The target is an FCP1 homology domain-containing protein from Pseudomonadota: MIIFLDFDGVLHPSTVYLRGGKPILDGDGELFMWAPLLINALSEFSACKIVLSTNWVRRLGFESTCDLLPVGLRERVIGSTWHSVMETPRYNDGLTLSYWNDATRFQQIKHWAQFNKLHLNEWIAVDDDASGWPDSDSDNLVLLNGRAGLSDATKLGMLKSKLSSYQVSSVDFLS

The starting design is a 64-residue minibinder: MDRTPPEQFEARARILDAVADELGLTNGRDRVAIFHEAWFGGPLWTDEEAEAFIRERVREALAQ

Predicted structure:
């Protein structure tokens, strides 16, 4: 089971900027203030892994982004939808093969899922941005309000329900 | 045996560059566009399948 996890508007409110390479929350609250809610929700799902689906990876790099994430989530991280080879200059005019700015969040997630041969019942995305999501994949998105994120008990409950449903469908042969 | 996403990205970049160099496609924006089509169109393609697609697209770009 894979969760594609965004940070901004999910684990804290959505307005974050960089100062000197350091993320700063703009407004009330603290970075990762809702991470304990996700850590607790995942406590029943020991096999659940995380793939980072956040612009933090592109801006800070994978290792630095993981180092900032609370340990209860960091230990589940197996990768990200972005990787540094995308940004390597290849031609004289400084062009890169990066698709990151041209791809929607959905395209980035779907490509990772397809490359790793995930079936629709093997992944969930948690994000506050539905841009580019087709109706056919909308059941795989837990769409959050970026000001409330995972503090919304209804949305956190939807995430837990989806995790339970997928776990039961894959292993439920008890009569 | 299986590649990571960065390894697959590099492998396809090398295929694009090899085909484009062989056939004489020098326009960087055309190369980037063809790479994106191959990357999103065939995430599970073998190297042979990706090369065949890229070769056809490079020839089409040169024919314009």
């Amino acid at each position: 089971m894979i969760i594609f996890l965004d940070f901004d508007g999910v684990l804290h409110p959505s307005t974050v900027y960089l100062r000197g390479g350091k993320p700063i929350l703009d407004g009330d609250g603290e970075l990762f203030m809702w991470a304990p809610l996700l850590i607790n929700a995942l406590s029943e799902f020991s096999a659940c892994k995380i793939v980072l689906s956040t612009n933090w990876v592109r801006r800070l790099g994978f290792e630095s982004t993981c180092d900032l994430l609370p340990v209860g989530l960091r230990e589940r991280v197996i990768g990200s939808t972005w990787h540094s080879v995308m940004e390597t200059p290849r031609y004289n005019d400084g062009l890169t093969l990066s698709y990151w700015n041209d791809a929607t969040r959905f395209q980035q997630i779907k490509h990772w899922a397809q490359f790793n041969k995930l079936h629709l019942n093997e992944w969930i995305a948690v994000d506050d941005d539905a841009s580019g999501w087709p109706d056919s994949d909308s059941d795989n998105l837990v769409l959050l309000n970026g000001r409330a994120g995972l503090s919304d008990a209804t949305k956190l409950g939807m995430l837990k329900s989806k995790l339970s449903s997928y776990q039961v469908s894959s292993v439920d042969f008890l009569s | 045996m299986d590649r990571t996403p960065p390894e697959q990205f590099e492998a396809r970049a090398r295929i694009l560059d090899a085909v484009a160099d062989e056939l004489g496609l020098t326009n960087g924006r055309d190369r980037v566009a063809i790479f994106h089509e191959a990357w999103f169109g065939g995430p599970l393609w073998t190297d042979e399948e990706a090369e065949a697609f890229i070769r056809e697209r490079v020839r089409e770009a040169l024919a314009q």

The binder's first two helices and a following loop face a site running from about H83 to K117, rich in aromatic side chains such as Y91, Y99, H111 and F115. Residues numbered 80 and above are the target's, and all others the binder's. Every structure and binding outcome here is computed, not measured. Each design is compared with the parent, the best design so far.

Binder P5 rests on target F115, P6 on H83, and W39 packs against and hydrogen-bonds to Y99 and H111. How does P5L/P6N/W39N affect complex formation?

Result: It is predicted to be disfavoured, and no reliable pose emerges. Asparagine probably cannot cover the surface that tryptophan does.

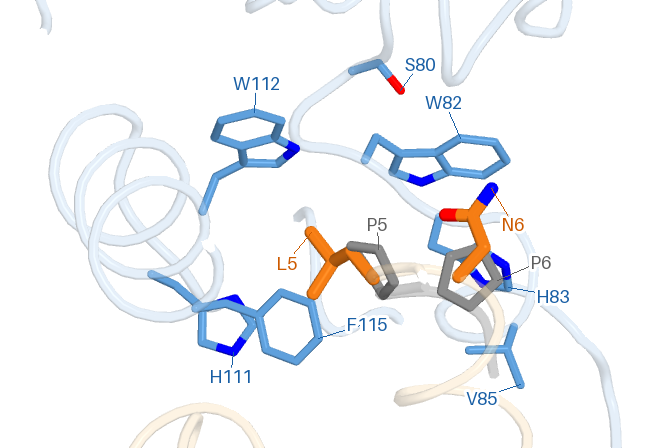
P5L/P6N near target H83 and F115, with old side chains gray, new ones orange and target residues blue. Throughout, dashed lines are the polar contacts of just the one model drawn; some don't hold up in repeat predictions, and the text doesn't count them.

E10 touches V85 and forms a salt bridge with R90, D17 hydrogen-bonds to Y91, and W39 meets Y99 and H111. How would you rate E10V/D17Y/W39Y?

Result: Very harmful to predicted binding, with no dependable pose. Removing both acids and the tryptophan may sacrifice too many polar contacts.

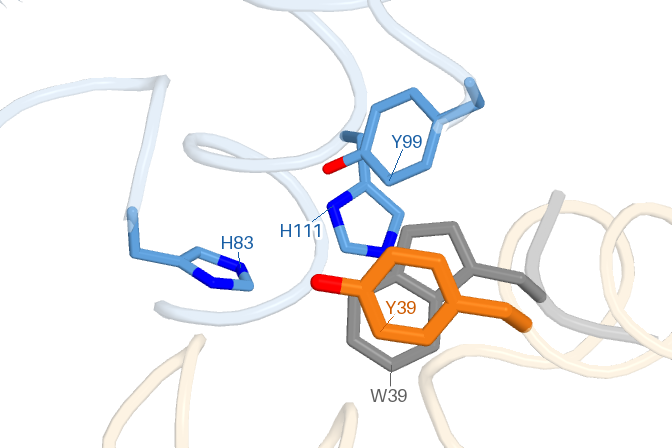
W39Y overlaid on the parent's pose, near Y99 and H111.

F40 lies against Y99, while P5 and P6 touch F115 and H83. Does P5F/P6D/F40M hold the target more tightly?

Result: Seemingly not; its predicted grip loosens. The complex is too uncertain to show which edit matters.

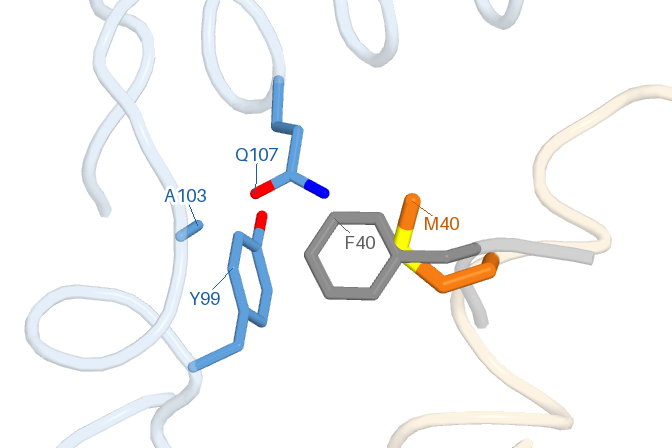
F40M overlaid on the parent's pose, near Y99, A103 and Q107.

P6 contacts H83, Q8 contacts F115, L16 grazes Y91 and L97, and W39 meets Y99 and H111. Is binding impaired by P6S/Q8Y/L16F/W39Y?

Result: Yes, predicted binding is impaired, and the pose is unresolved. Tyrosine may be a poor substitute for the larger tryptophan, though it is never tested alone.

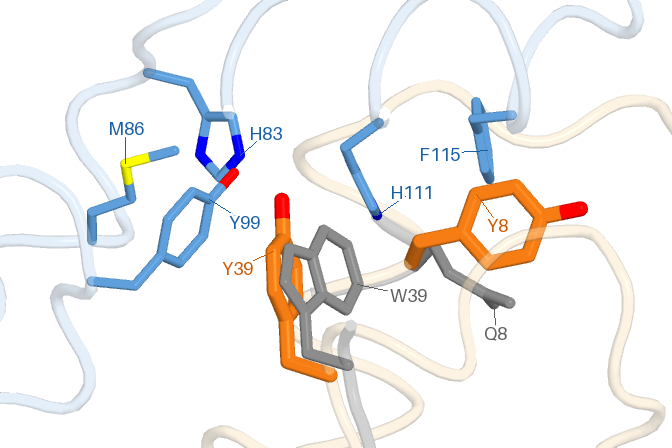
W39Y/Q8Y overlaid on the parent's pose, near Y99, H111 and F115.

P5 and Q8 both lean on F115; H36 touches Y99 and hydrogen-bonds to the backbone of L97 and S98. Does P5T/Q8L/H36A leave affinity intact?

Result: No, predicted affinity drops sharply, without a trustworthy pose. Alanine cannot make those side-chain bonds, which may contribute.

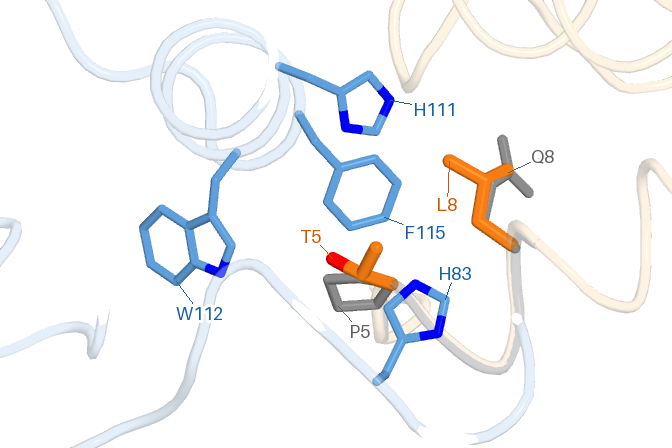
P5T/Q8L overlaid on the parent's pose, near H111 and F115.

T4 brushes F115, P6 sits on H83 and V32 on L95. Does T4R/P6Y/V32M gain or lose affinity?

Result: It loses a great deal of predicted affinity and cannot be placed reliably. All the new side chains are larger, so crowding is one possibility.

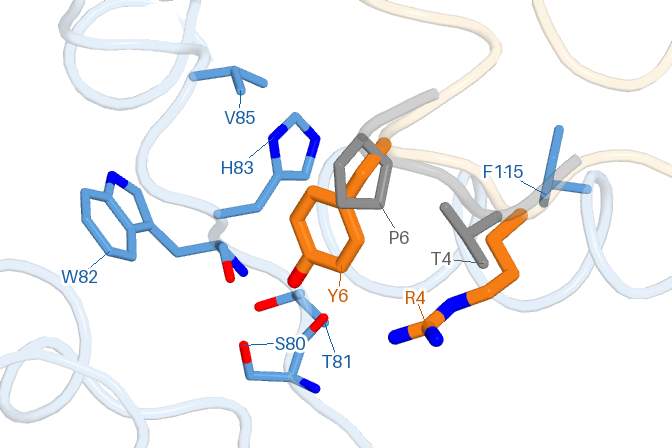
P6Y/T4R overlaid on the parent's pose, near H83, V85 and F115.

Q8 touches F115, E10 pairs with R90, and F40 rests on Y99. What does Q8F/E10R/F40W do to complex formation?

Result: It is predicted to be strongly disfavoured, with no settled pose. Arginine in place of glutamate could repel R90, and tryptophan might crowd Y99.

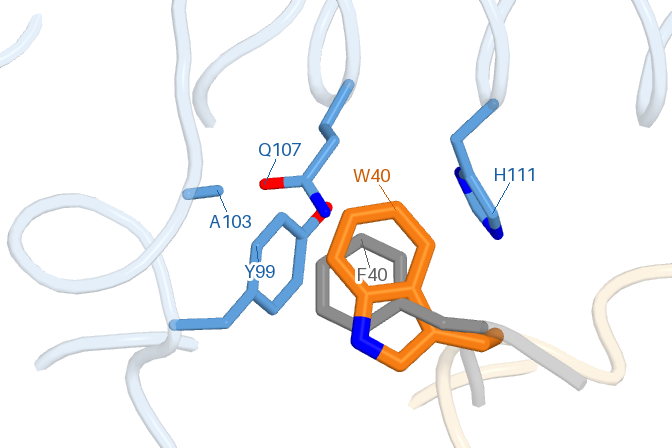
F40W overlaid on the parent's pose, near Y99, Q107 and H111.

P5 touches F115, G28 skims Y91 and L95, and V32 contacts L95. How would you rate P5Y/G28L/V32Q?

Result: Highly beneficial to predicted binding, and this becomes the parent. Y5 nestles among H83, M86, H111, W112 and F115 and hydrogen-bonds to H111. L28 covers L95, and Q32 bonds to the S98 backbone, although H36 loses its backbone bonds. Tyrosine plausibly fills a pocket that proline only borders, but the edits share the credit.

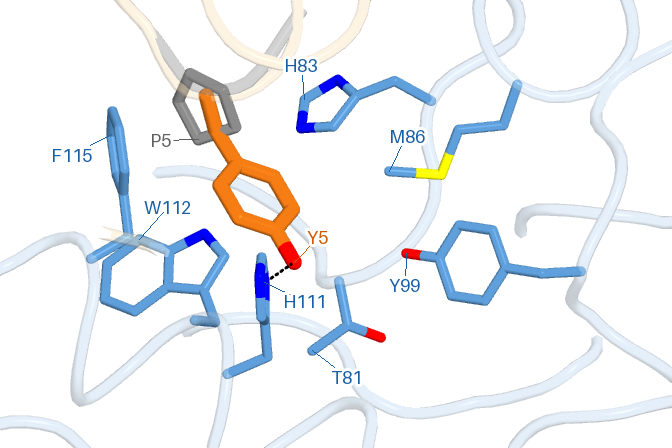
P5Y among H83, M86, H111, W112 and F115.

Y5 now occupies that pocket, P6 touches H83, and W39 bonds to Y99 and, through a backbone contact, H111. Does Y5F/P6A/W39F hold on more tightly?

Result: Seemingly not; its predicted grip loosens greatly, and the pose becomes uncertain. Phenylalanine keeps a ring at both aromatic positions but offers no hydrogen-bonding group, which may matter beside H111 and Y99.

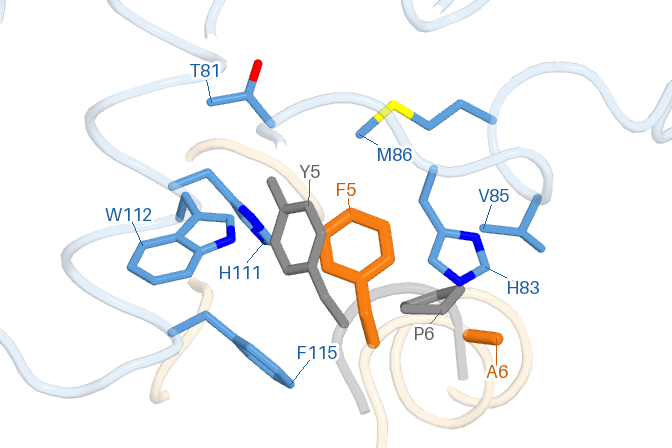
Y5F/P6A near H83, H111 and F115.

P6 meets H83, E10 contacts V85 and pairs with R90, and D17 lies against Y91. Is binding impaired by P6S/E10R/D17W?

Result: Yes, severely, in the prediction. S6 touches H83 and V85, R10 keeps V85 but loses the salt bridge, and W17 contacts L95 instead of Y91. Removing both acids near the positive R90 may be costly.

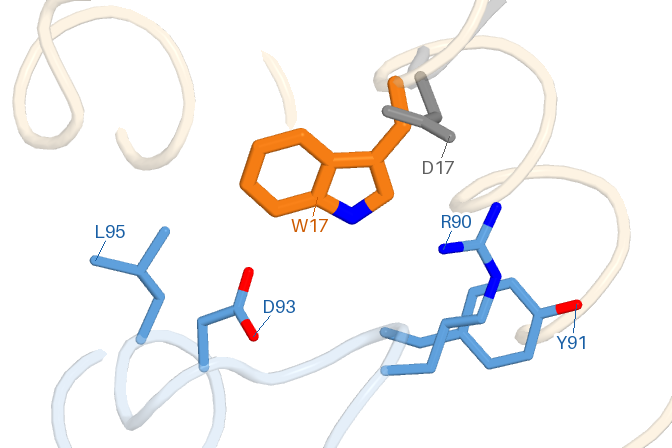
D17W near R90, Y91 and L95.

R3 and T4 only graze F115, R14 grazes R90, and L28 covers L95. Does R3I/T4V/R14E/L28N leave affinity intact?

Result: No, predicted affinity falls steeply, leaving no credible pose. Polar asparagine probably suits the greasy L95 less well than leucine does.

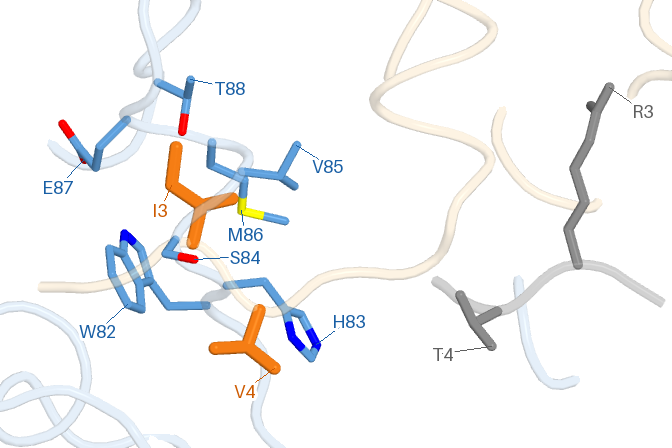
R3I/T4V overlaid on the parent's pose, near W82, H83 and V85.

P6 rests on H83, R31 brushes Y91, and F35 lies on L97. Does P6G/R31H/F35I gain or lose affinity?

Result: It is predicted to lose heavily. H31 packs against Y91 and W39 gains M86, but G6 scarcely reaches H83 and I35 has no lasting contact. The smaller side chains at 6 and 35 probably leave nonpolar packing unfilled.

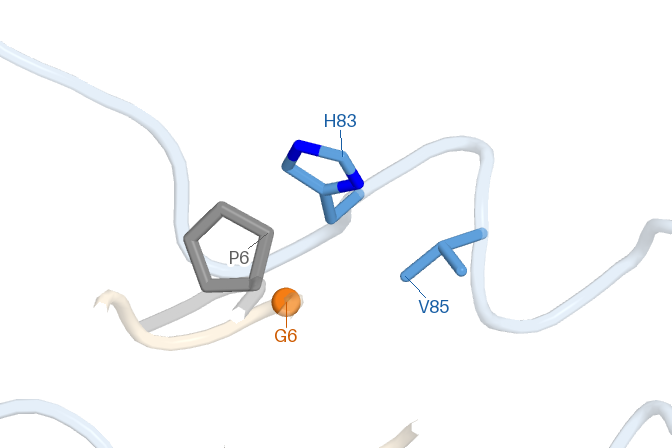
G6 from the P6G edit, near H83 and V85.

H36 now just skims Y99 and D102, L44 touches F115 and K117, and N27 and E60 make no regular contact. How does N27D/H36E/L44N/E60A affect complex formation?

Result: It is predicted to be disfavoured. N44 retains those neighbours and bonds to the Q114 backbone, while Y5 trades H83 for T81. E36, however, sits close to the negative D102, suggesting repulsion.

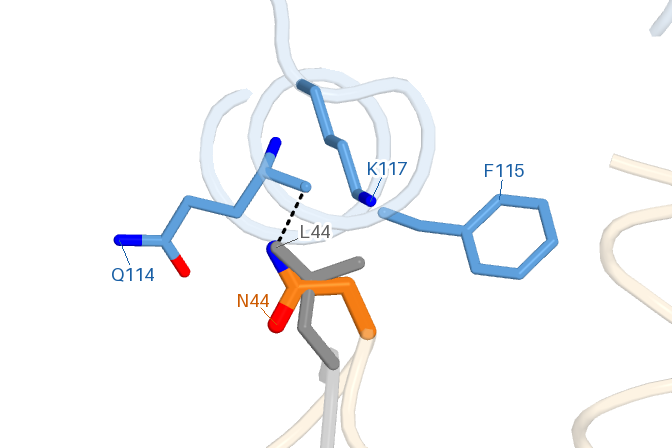
L44N near Q114, F115 and K117.

Y5 fills its pocket, F35 covers L97, H36 skims Y99 and D102, and D30 has no steady partner. How would you rate Y5T/D30A/F35L/H36F?

Result: Very harmful, by prediction, with no dependable pose. Threonine is probably too short to replace tyrosine, and position 35 loses its ring as well.

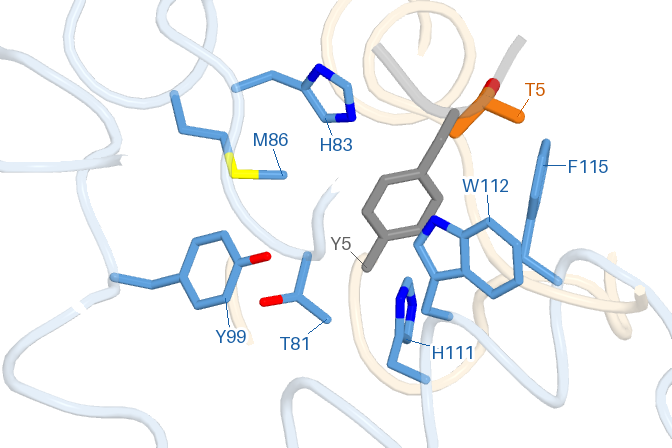
Y5T overlaid on the parent's pose, near H83, H111, W112 and F115.

M1 and D30 have no steady target contacts, H36 skims Y99 and D102, and L44 touches F115 and K117. Does M1Q/D30L/H36Q/L44N hold on more tightly?

Result: Seemingly yes, in the model, and it becomes the parent. Q36 bonds to the Y99 backbone and touches N101; N44 bonds to the Q114 backbone. Q1 and L30 stay clear of the target, and packing on Y99 passes from W39 and F40 to A13 and L16. Since L44N also accompanied H36E, a neutral residue near D102 may be the difference, though other edits differ too.

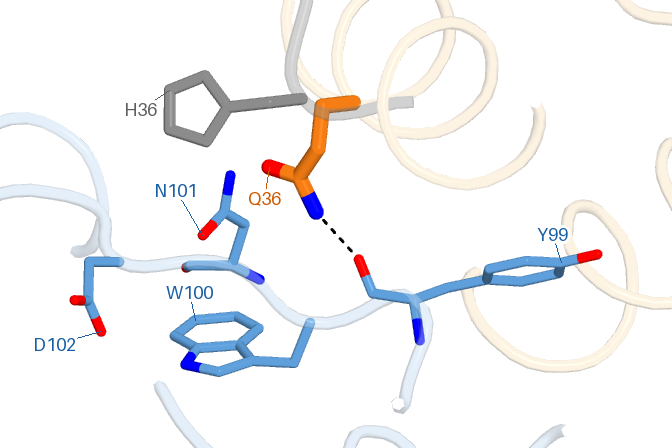
H36Q near Y99, N101 and D102.

D17 now pairs with R90 and bonds to Y99. Q32 packs on L97 and Y99 and bonds to the backbone of S98 and W100, while Q36 bonds to that of Y99. Is binding impaired by D17T/Q32K/Q36M?

Result: Not at all; predicted binding is enhanced, and these edits are carried forward. The pose shifts: K32 forms a salt bridge with D102, M36 lies against D102, and both pack on L97, as do F9 and F35. W39 regains its bond to Y99, while T17 merely brushes Y91. Charge pairing and nonpolar packing apparently outweigh the lost polar contacts.

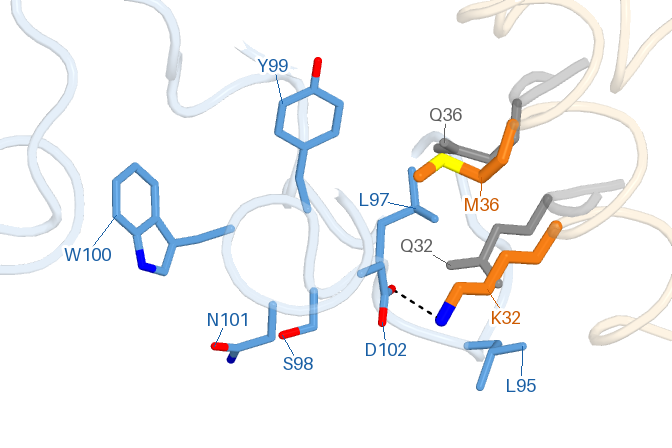
Q32K/Q36M near L97, Y99 and D102.

Y5 holds its pocket, F9 contacts V85, M86, L97 and Y99, E10 touches V85 and bonds to Y91, and P43 meets H111 and Q114. Does Y5R/F9K/E10L/P43K leave affinity intact?

Result: No, predicted affinity plunges, and no reliable pose remains. Charged side chains are probably ill suited to the largely nonpolar surroundings of positions 5 and 9.

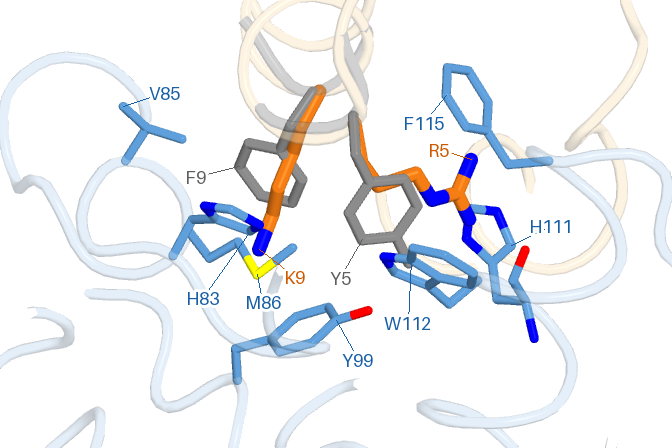
Y5R/F9K overlaid on the parent's pose, near M86, Y99 and F115.

R3 grazes F115, Q8 rests on it, F9 spans V85, M86, L97 and Y99, and M36 contacts L97 and D102. Does R3F/Q8L/F9Y/M36V gain or lose affinity?

Result: It loses substantially in the prediction. F3 and L8 pack on F115, and Y9 bonds to the T88 backbone but leaves M86 and L97. V36 and F35 also lose L97, and the Y5–H111 and W39–Y99 bonds disappear. Extra contact with F115 apparently cannot compensate.

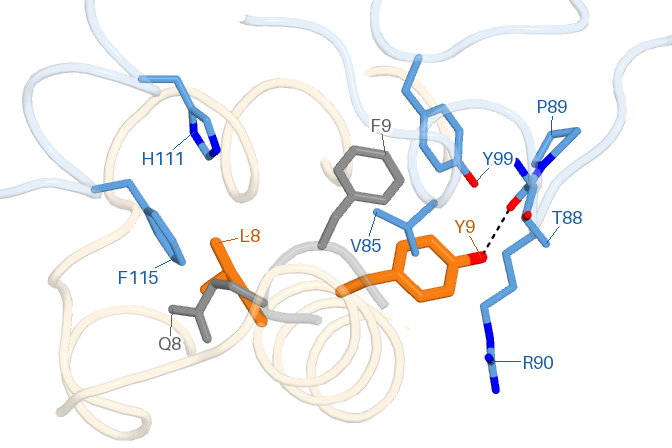
F9Y/Q8L near V85, T88, Y99 and F115.

The best design overall carries M1Q/P5Y/D17T/G28L/D30L/V32K/H36M/L44N, and is predicted to bind far better than the start, with a confidently modelled interface: QDRTYPEQFEARARILTAVADELGLTNLRLRKAIFMEAWFGGPNWTDEEAEAFIRERVREALAQ

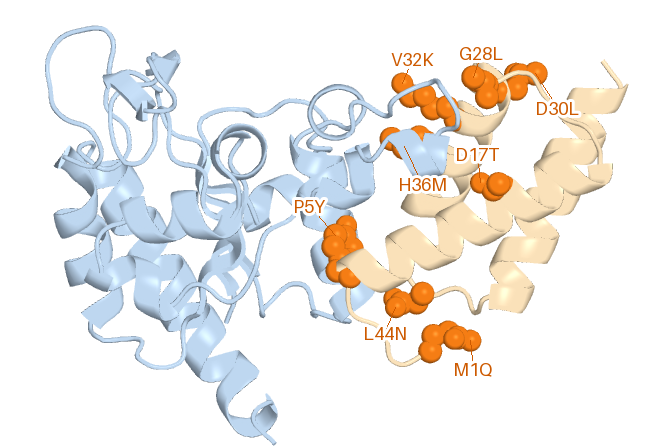
The final complex, with the target pale blue, the binder pale orange and changed side chains as orange spheres.

Because edits always come in groups, preferences at single positions remain inferences. The predictions favour tyrosine at binder position 5, filling the pocket of H83, M86, H111, W112 and F115 and bonding to H111. They favour phenylalanine at 9 and 35 against L97, and W39 and F40 against Y99 and H111, with the tryptophan also supplying a hydrogen bond.

Around these aromatics, the favoured residues are leucine at 28 for L95, lysine at 32 to pair with D102, and a long, uncharged methionine at 36. P6 covers H83, E10 bonds to Y91, and N44 bonds to the Q114 backbone. The predictions disfavour designs that shrink the aromatic anchors, put charges at 5 or 9, place arginine at 10 near R90, or bring an acid up to D102.